# Fitting a minibinder to the sheet face of a ferroxidase

A tryptophan lies on the beta sheet of this ferroxidase from Bilateria, with a proline and an arginine nearby and a patch of valines and threonines to one side. That surface was the site for a 76-residue minibinder.

The target, possibly a single domain of the full protein: MFMIPVQLYEKVCGETMENLCETIEHLLEEKYPSEFDVSLSNGVLTIQLGQYGTYVINKQTPNRQIWLSSPVSGPKRYDYSNGHWVYSHDKTCLDELLSKEFSNILNQSVTIVSLPFCES

The starting binder: PPGAKVMEGDDGLLQLIVTVTPKELEELRELVKKHIPDDIFVHFKKGKVIMLVDKEKEEYVEKLLRMVRYVRKEFQ

In silico complex, binder last:
């Protein structure tokens, strides 16, 4: 199956974007309250990390995808599969990439979970 | 142009990030509205303009880069 139904996409993408925004907002407010910014508007999540750059995570409904602009690893498109957003090129998940890159940038262990019911 | 970075992902997605002044951002917003199709992702945020496109549409990366050069040359 190449594409999920649009109603499922809208639900899981919407939940993903809201959860990422809330999680990252709390992370940055607790540890870096004045320096960084997170905003979600019109299906675009923008994460400004000052000198480390800007992440953009955006809804791409025609493809049923989430597109990532990472200042570190470059652009990636993610497909929804079995409760995860998966980068088909190497099968890595969006959560894993964000956790790894944010941990490195913030020099501490960071775990980012985008969907609350996809825990093992 | 200075402050512009282009990256290509392993899946054929292109990323252009340009660091811009507030005046440049205002001018670029108008040029993008006039000359870039609405279905091309261009995001305007404080100090940045970000474009994401399929490699098939890389002409719009070059077009945005030309707009940056134009705006900077015109208003220096």
């Amino acid at each position: 199956m190449f594409m999920i139904p649009v109603q499922l996409y809208e639900k899981v993408c919407g939940e993903t974007m809201e959860n990422l925004c809330e999680t990252i907002e709390h992370l940055l407010e607790e540890k870096y309250p004045s320096e960084f910014d997170v905003s979600l508007s019109n299906g675009v999540l923008t994460i400004q990390l000052g000198q480390y750059g800007t992440y953009v995570i955006n809804k791409q409904t025609p493809n049923r995808q989430i597109w990532l602009s990472s200042p570190v690893s470059g652009p990636k498109r993610y497909d929804y599969s079995n409760g995860h957003w998966v980068y088909s090129h190497d099968k890595t998940c969006l959560d894993e990439l964000l956790s790894k890159e944010f941990s490195n940038i913030l020099n501490q262990s960071v775990t980012i979970v985008s969907l609350p019911f996809c825990e093992s | 142009p200075p402050g512009a970075k282009v990256m290509e992902g392993d899946d054929g997605l292109l990323q252009l990030i340009v660091t811009v002044t507030p005046k440049e951002l205002e001018e670029l917003r108008e040029l993008v509205k006039k000359h870039i199709p609405d279905d091309i992702f261009v995001h305007f945020k404080k100090g940045k303009v970000i474009m994401l496109v399929d490699k098939e549409k890389e002409e719009y990366v070059e077009k945005l880069l030309r707009m940056v050069r134009y705006v900077r040359k015109e208003f220096q």

Every structure and binding outcome here was predicted by computer, and none was measured. At each step, a script chose substitutions and applied them to the best design so far.

In the starting model, the binder's Leu13 and Leu52 rested against that tryptophan, Trp67. Binder Asp11 and Asp54 formed salt bridges with target Arg77, while binder Phe41 and His43 covered target Val44 and Val56.

## Around the target's Pro75 and Arg77

The first step put aspartate in place of Gly9 and phenylalanine in place of Gln15. Predicted affinity fell sharply, and the pair was discarded. Gly9, on the binder's first strand, had only grazed target Pro75. Gln15, on the second, had hydrogen-bonded to target Ser69 and the backbone of Ser70. The variant could not be placed reliably on the target. Crowding and lost hydrogen bonds are both plausible causes, but neither substitution was tested alone.

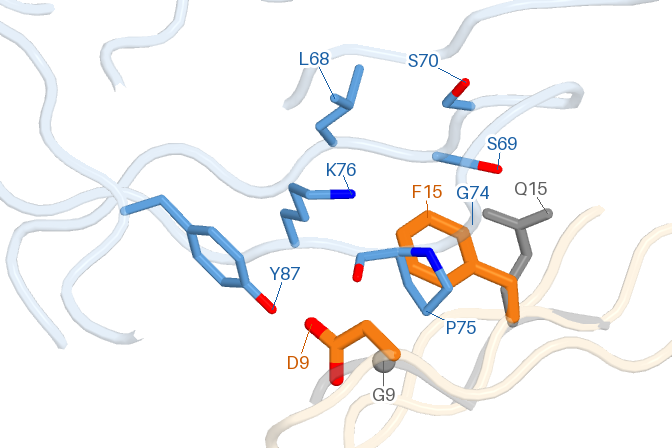
Aspartate in place of Gly9 and phenylalanine in place of Gln15, overlaid on the earlier pose, with old side chains gray, new ones orange, and target residues including Ser69 and Pro75 blue. The close-ups each come from a single predicted structure, whose polar contacts are dashed; the description keeps to bonds found in a majority of the models.

Glycine in place of Asp10, together with tyrosine in place of Asp54, left predicted affinity about level. In the binder's loop, Gly10 kept a backbone hydrogen bond to target Tyr87 and added one to His89. On the fourth strand, Tyr54 traded the salt bridge for packing against target Trp67 and Arg77 and a hydrogen bond to Asn63. Gains and losses may have cancelled, and neither substitution was kept.

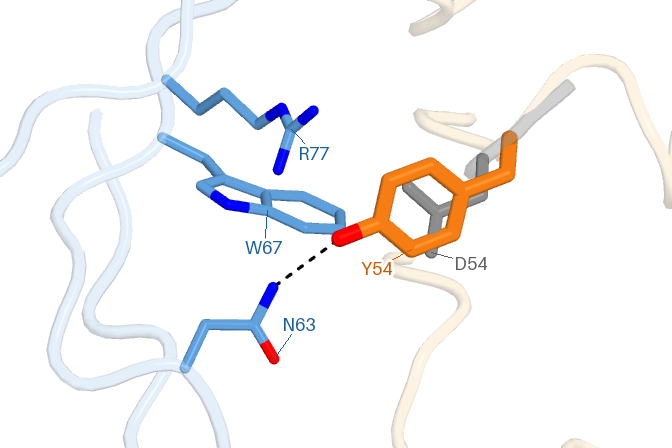
Tyrosine in place of Asp54, beside target Asn63, Trp67 and Arg77.

Arginine in place of Met7 was expected to help. Methionine, on the first strand, had simply leaned on target Gly74. Arginine held that contact and added hydrogen bonds to the backbone of target Pro71 and Val72. Loops often leave carbonyl oxygens exposed, and arginine's long side chain can donate to several at once, which probably explains the gain. This became the best design so far.

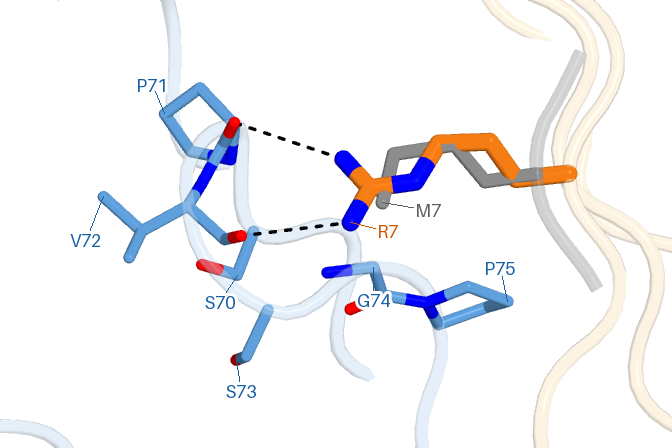
Arginine in place of Met7, along the target stretch from Ser70 to Pro75.

## The binder's helix and the rim of the site

With lysine in place of Arg66, predicted affinity hardly moved. Neither side chain made lasting contact with the target from this spot on the binder's second helix, and the charge was the same. Arg66 stayed.

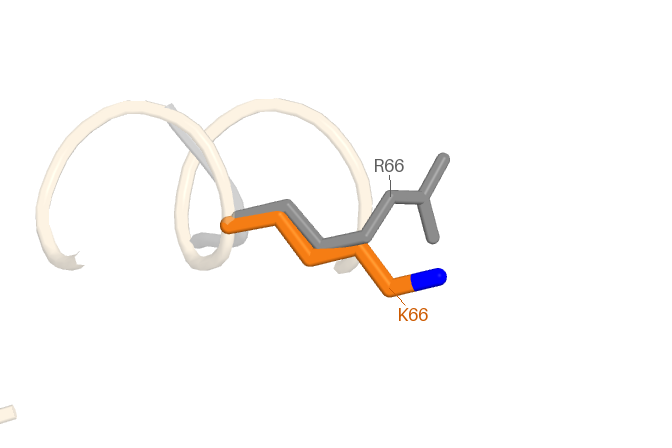
Lysine in place of Arg66, with no target residue close enough to show.

Glutamate in place of Asp10 made little difference to predicted affinity. The longer acid still lay against target His89 and also hydrogen-bonded to Tyr87. A bond on a loop may gain little when water competes for both partners. The design kept Asp10.

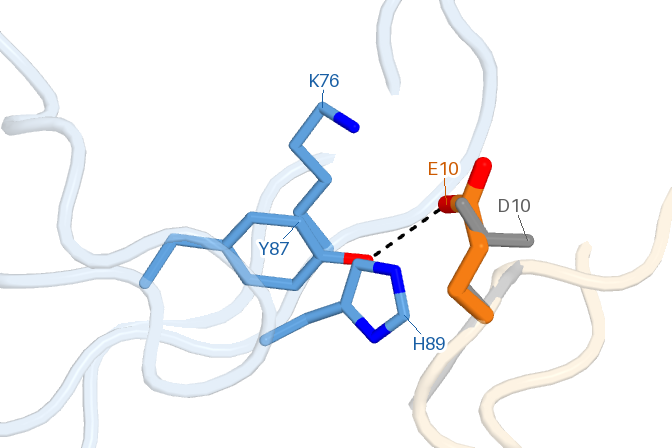
Glutamate in place of Asp10, near target Lys76, Tyr87 and His89.

Next came glutamate in place of Lys48, and predicted affinity rose. Lysine had found no regular partner from the binder's fourth strand, whereas glutamate hydrogen-bonded to target Thr54. A carboxylate readily accepts a bond from a threonine hydroxyl, though the reversed charge could also have contributed. Glu48 joined Arg7 in the best design so far.

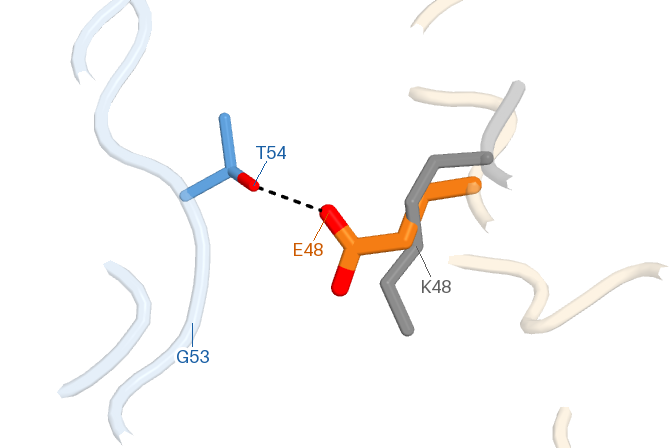
Glutamate in place of Lys48, next to target Gly53 and Thr54.

## The binder's first hairpin

Glutamine in place of Asp11 and valine in place of Gln15 were expected to hurt badly. Gln11 gained a hydrogen bond to target Ser88 but, being neutral, lost the salt bridge to Arg77. Val15 still touched target Pro75 but gave up the bonds to Ser69 and Ser70. Farther off, binder His43 lost its bond to target Thr46. Either substitution could have driven the fall, and both were dropped.

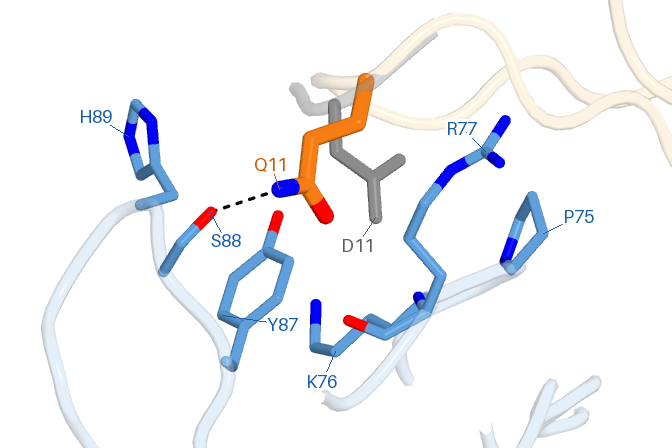
Glutamine in place of Asp11, among target Arg77, Tyr87 and Ser88.

Predicted affinity fell with methionine in place of Arg7 and glutamate in place of Asp10. Met7 still met target Gly74, but the backbone bonds to Ser70, Pro71 and Val72 were gone. Glu10 added a hydrogen bond to target His89. Since glutamate alone had been neutral and arginine alone favorable, losing arginine was the likely cause. The pair was set aside.

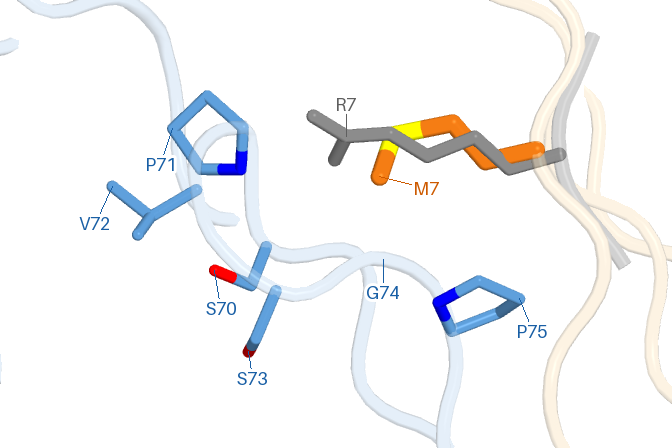
Methionine in place of Arg7, facing target Ser70, Pro71, Val72 and Gly74.

Another step combined serine in place of Gly9 with glutamate in place of Asp10, and predicted affinity rose. Serine settled against target Pro75, which glycine had scarcely reached. Glu10 kept its backbone bond to target Tyr87 and added a side-chain bond and packing there, although binder Asp11 lost some contact with target Arg77 and Tyr87. Serine may have filled a small gap, but it was never tried alone, so the gain belongs to the pair. Both were carried forward.

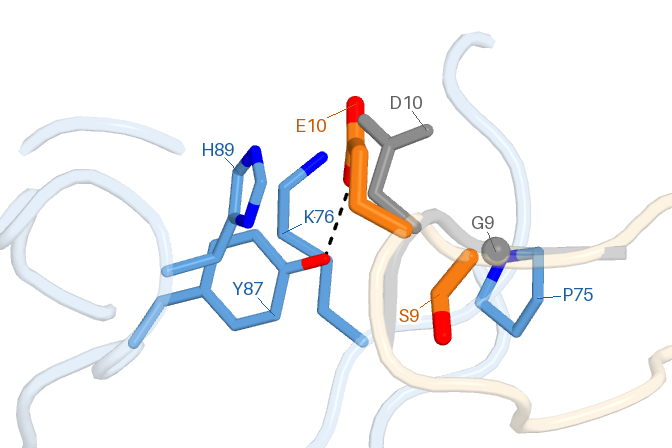
Serine in place of Gly9 and glutamate in place of Asp10, by target Pro75, Tyr87 and His89.

## The binder's tail

Asparagine in place of Glu74 was expected neither to help nor to hurt. Neither residue engaged the target steadily from this loop near the binder's end. Packing by binder Glu10 on target Tyr87, and by binder His43 on target Thr46, lapsed without apparent cost. Glu74 remained.

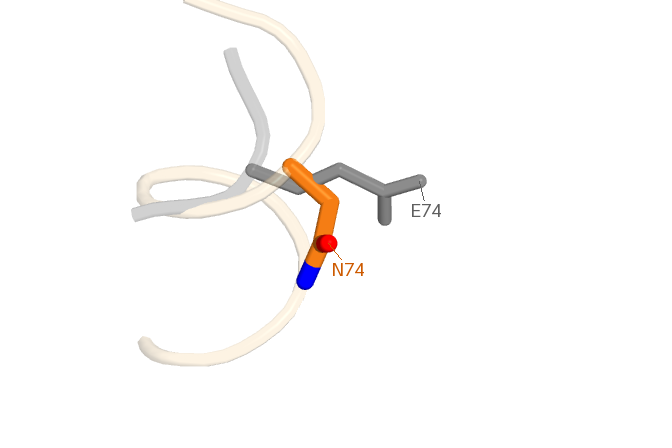
Asparagine in place of Glu74, with no target residue near enough to draw.

## From the target's Ser70 loop across the sheet

With glutamate in place of Arg7, predicted affinity fell. Glu7 touched target Pro75 but made none of arginine's bonds to the loop backbone, as might be expected of a carboxylate, which cannot donate to carbonyls. Binder Glu10 and Gln15 also lost hydrogen bonds, to target Tyr87 and Ser70 respectively. Arg7 was retained.

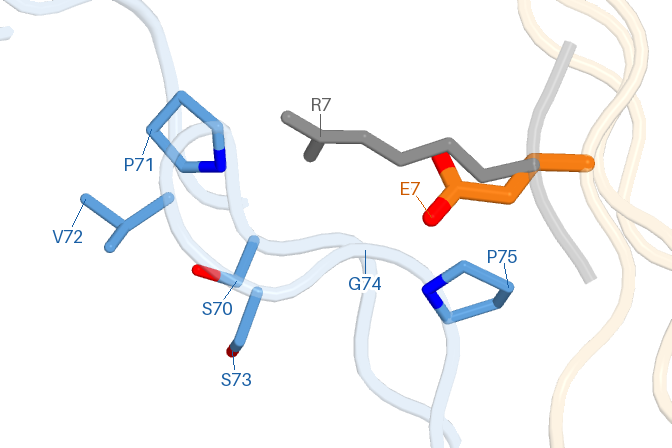
Glutamate in place of Arg7, beside target Ser70 through Pro75.

Lysine in place of Leu13, along with histidine in place of Phe41, sent predicted affinity steeply down. Leu13, on the second strand, had nestled among target Trp67, Pro75, Lys76 and Arg77. Phe41 had reached from a loop to cover target Val44, Val56 and Asn58. With both side chains made more polar, no trustworthy bound arrangement emerged, and the pair was rejected.

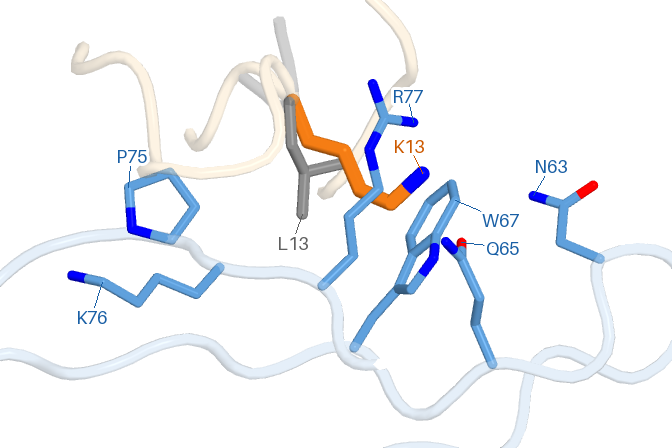
Lysine in place of Leu13, overlaid on the earlier pose near target Trp67, Pro75 and Arg77.

On its own, lysine in place of Leu13 was expected to hurt severely. The model again failed to settle on a dependable complex, probably because a charge now sat against the target's nonpolar rings and close to its positive Lys76 and Arg77. This substitution was enough to account for the previous fall, leaving the effect of His41 unknown. Leu13 stayed.

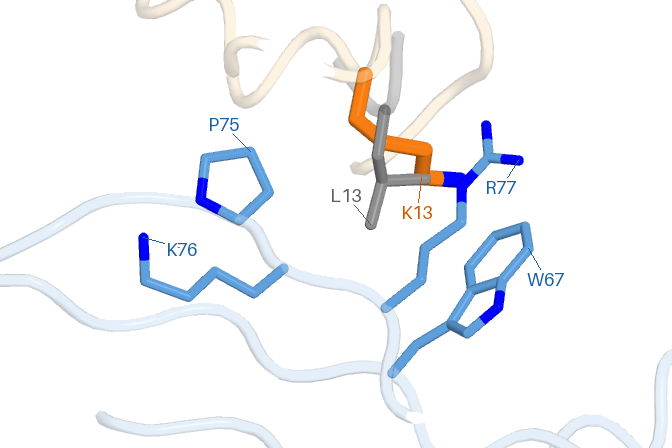
Lysine in place of Leu13, among target Trp67, Pro75, Lys76 and Arg77.

Leucine in place of Phe41 and leucine in place of Ile50 brought a large fall in predicted affinity. Leu41 lost target Val44 and Val56 and only brushed Asn58. On the fourth strand, Leu50 met target Val56 and Ser69, where isoleucine had met Thr54. The valine patch may need a broad ring, but the two effects were not separated. Neither substitution was kept.

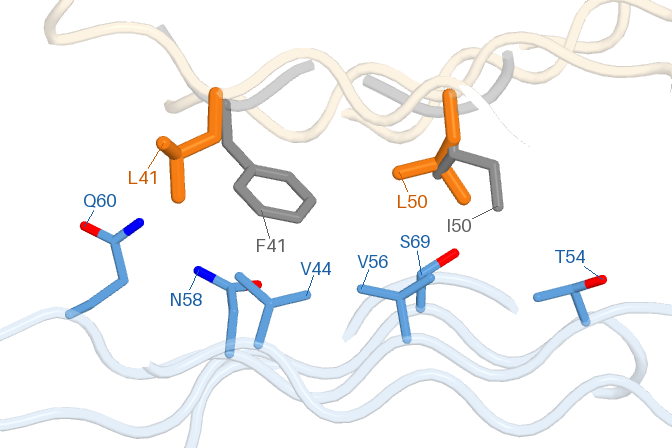
Leucines in place of Phe41 and Ile50, over target Val44, Thr54, Val56 and Asn58.

## Between the target's Pro75 and Tyr87

Asparagine in place of Ser9, with aspartate in place of Glu10, was expected to hurt greatly. Asn9 stayed against target Pro75 and even hydrogen-bonded to its backbone, but Asp10 lost hold of target Tyr87 and touched only His89. Aspartate had been tolerated beside Gly9, so the bulkier asparagine may have displaced the loop. The pair was discarded.

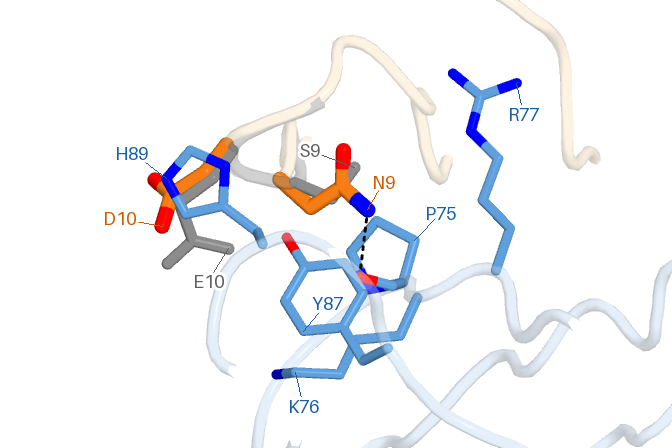
Asparagine in place of Ser9 and aspartate in place of Glu10, near target Pro75, Tyr87 and His89.

Valine in place of Ser9 made predicted affinity fall sharply. Where serine had sat snugly on target Pro75, valine only skimmed it and its surroundings, and binder Glu10 lost its backbone bond and packing with target Tyr87. The position appears to have little room, which would fit the aspartate and asparagine variants too. Ser9 was kept.

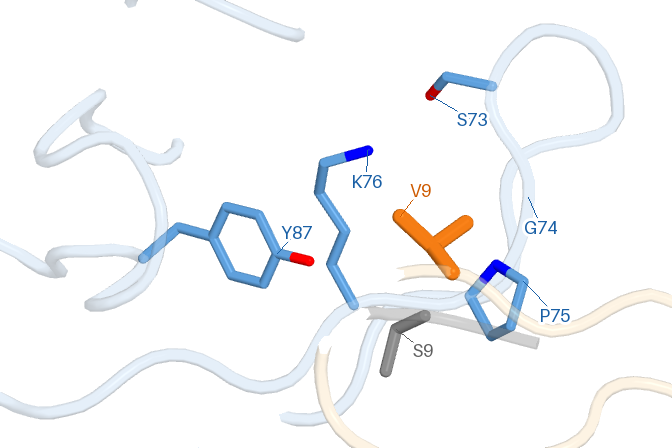
Valine in place of Ser9, next to target Ser73, Gly74, Pro75 and Tyr87.

## The target's Thr46 and Gln48

Tyrosine in place of Lys45 left predicted affinity essentially unchanged. From the binder's third strand, the ring lay against target Thr46 and Gln48 as lysine had, and added a hydrogen bond to Asp37. That bond brought no evident benefit, and tyrosine was not adopted.

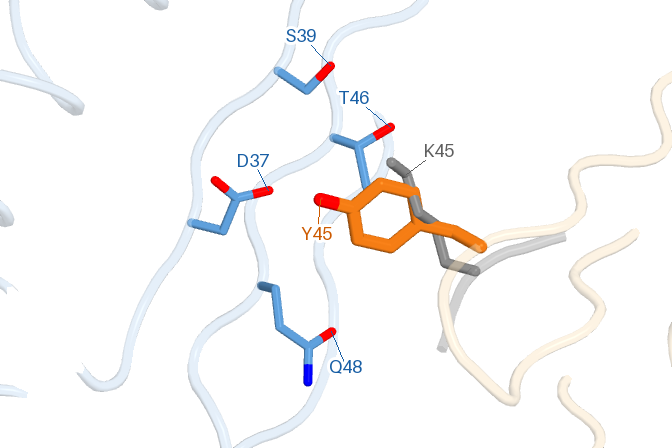
Tyrosine in place of Lys45, by target Asp37, Thr46 and Gln48.

With alanine in place of Lys45, predicted affinity rose. Alanine hardly reached target Thr46 and Gln48, but neighboring binder Lys46 regained a backbone hydrogen bond to Gln48 that had been present in the starting model. A small side chain may let the backbone approach more closely than lysine or tyrosine allowed. Ala45 was kept.

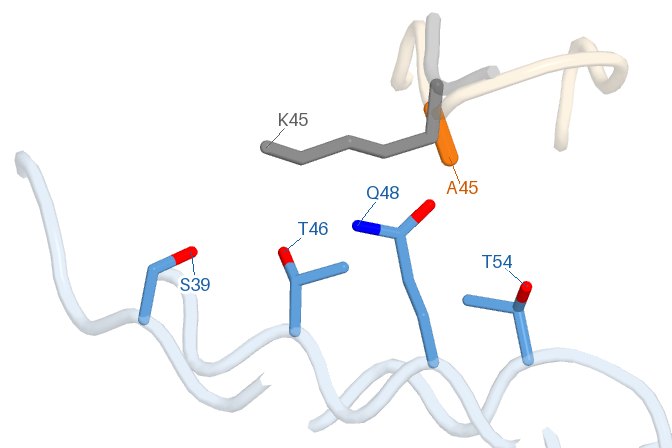
Alanine in place of Lys45, opposite target Thr46, Gln48 and Thr54.

## The whole interface

That step gave the best design overall, carrying Arg7, Ser9, Glu10, Ala45 and Glu48, with predicted affinity far above that of the start.

Its sequence: PPGAKVRESEDGLLQLIVTVTPKELEELRELVKKHIPDDIFVHFAKGEVIMLVDKEKEEYVEKLLRMVRYVRKEFQ

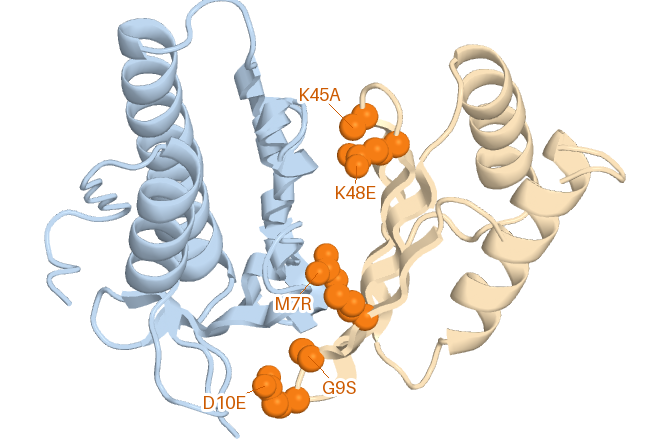
The whole final complex, with the target pale blue, the binder pale orange and side chains that differ from the start as orange spheres.

The predictions favor a nonpolar center bordered by well-placed polar groups. At the center, binder position 13 suits a hydrophobic side chain such as leucine against target Trp67 and Pro75. Binder Phe41 over the target's valines, Ile50 by Thr54, Asp11 at Arg77 and Gln15 at Ser69 also look worth preserving, though each was changed only as part of a pair.

Around the border, the models prefer arginine at binder position 7 to donate hydrogen bonds to the target's loop backbone, and glutamate at 48 to accept one from target Thr54. They also favor a small serine at 9 paired with glutamate at 10, facing target Pro75 and Tyr87, and alanine over a long side chain at 45. They argue against a positive charge at 13, anything bulkier than serine at 9, and side chains at 7 that cannot donate hydrogen bonds. An extra contact did not always raise predicted affinity, and trimming a side chain could do more than adding a bond.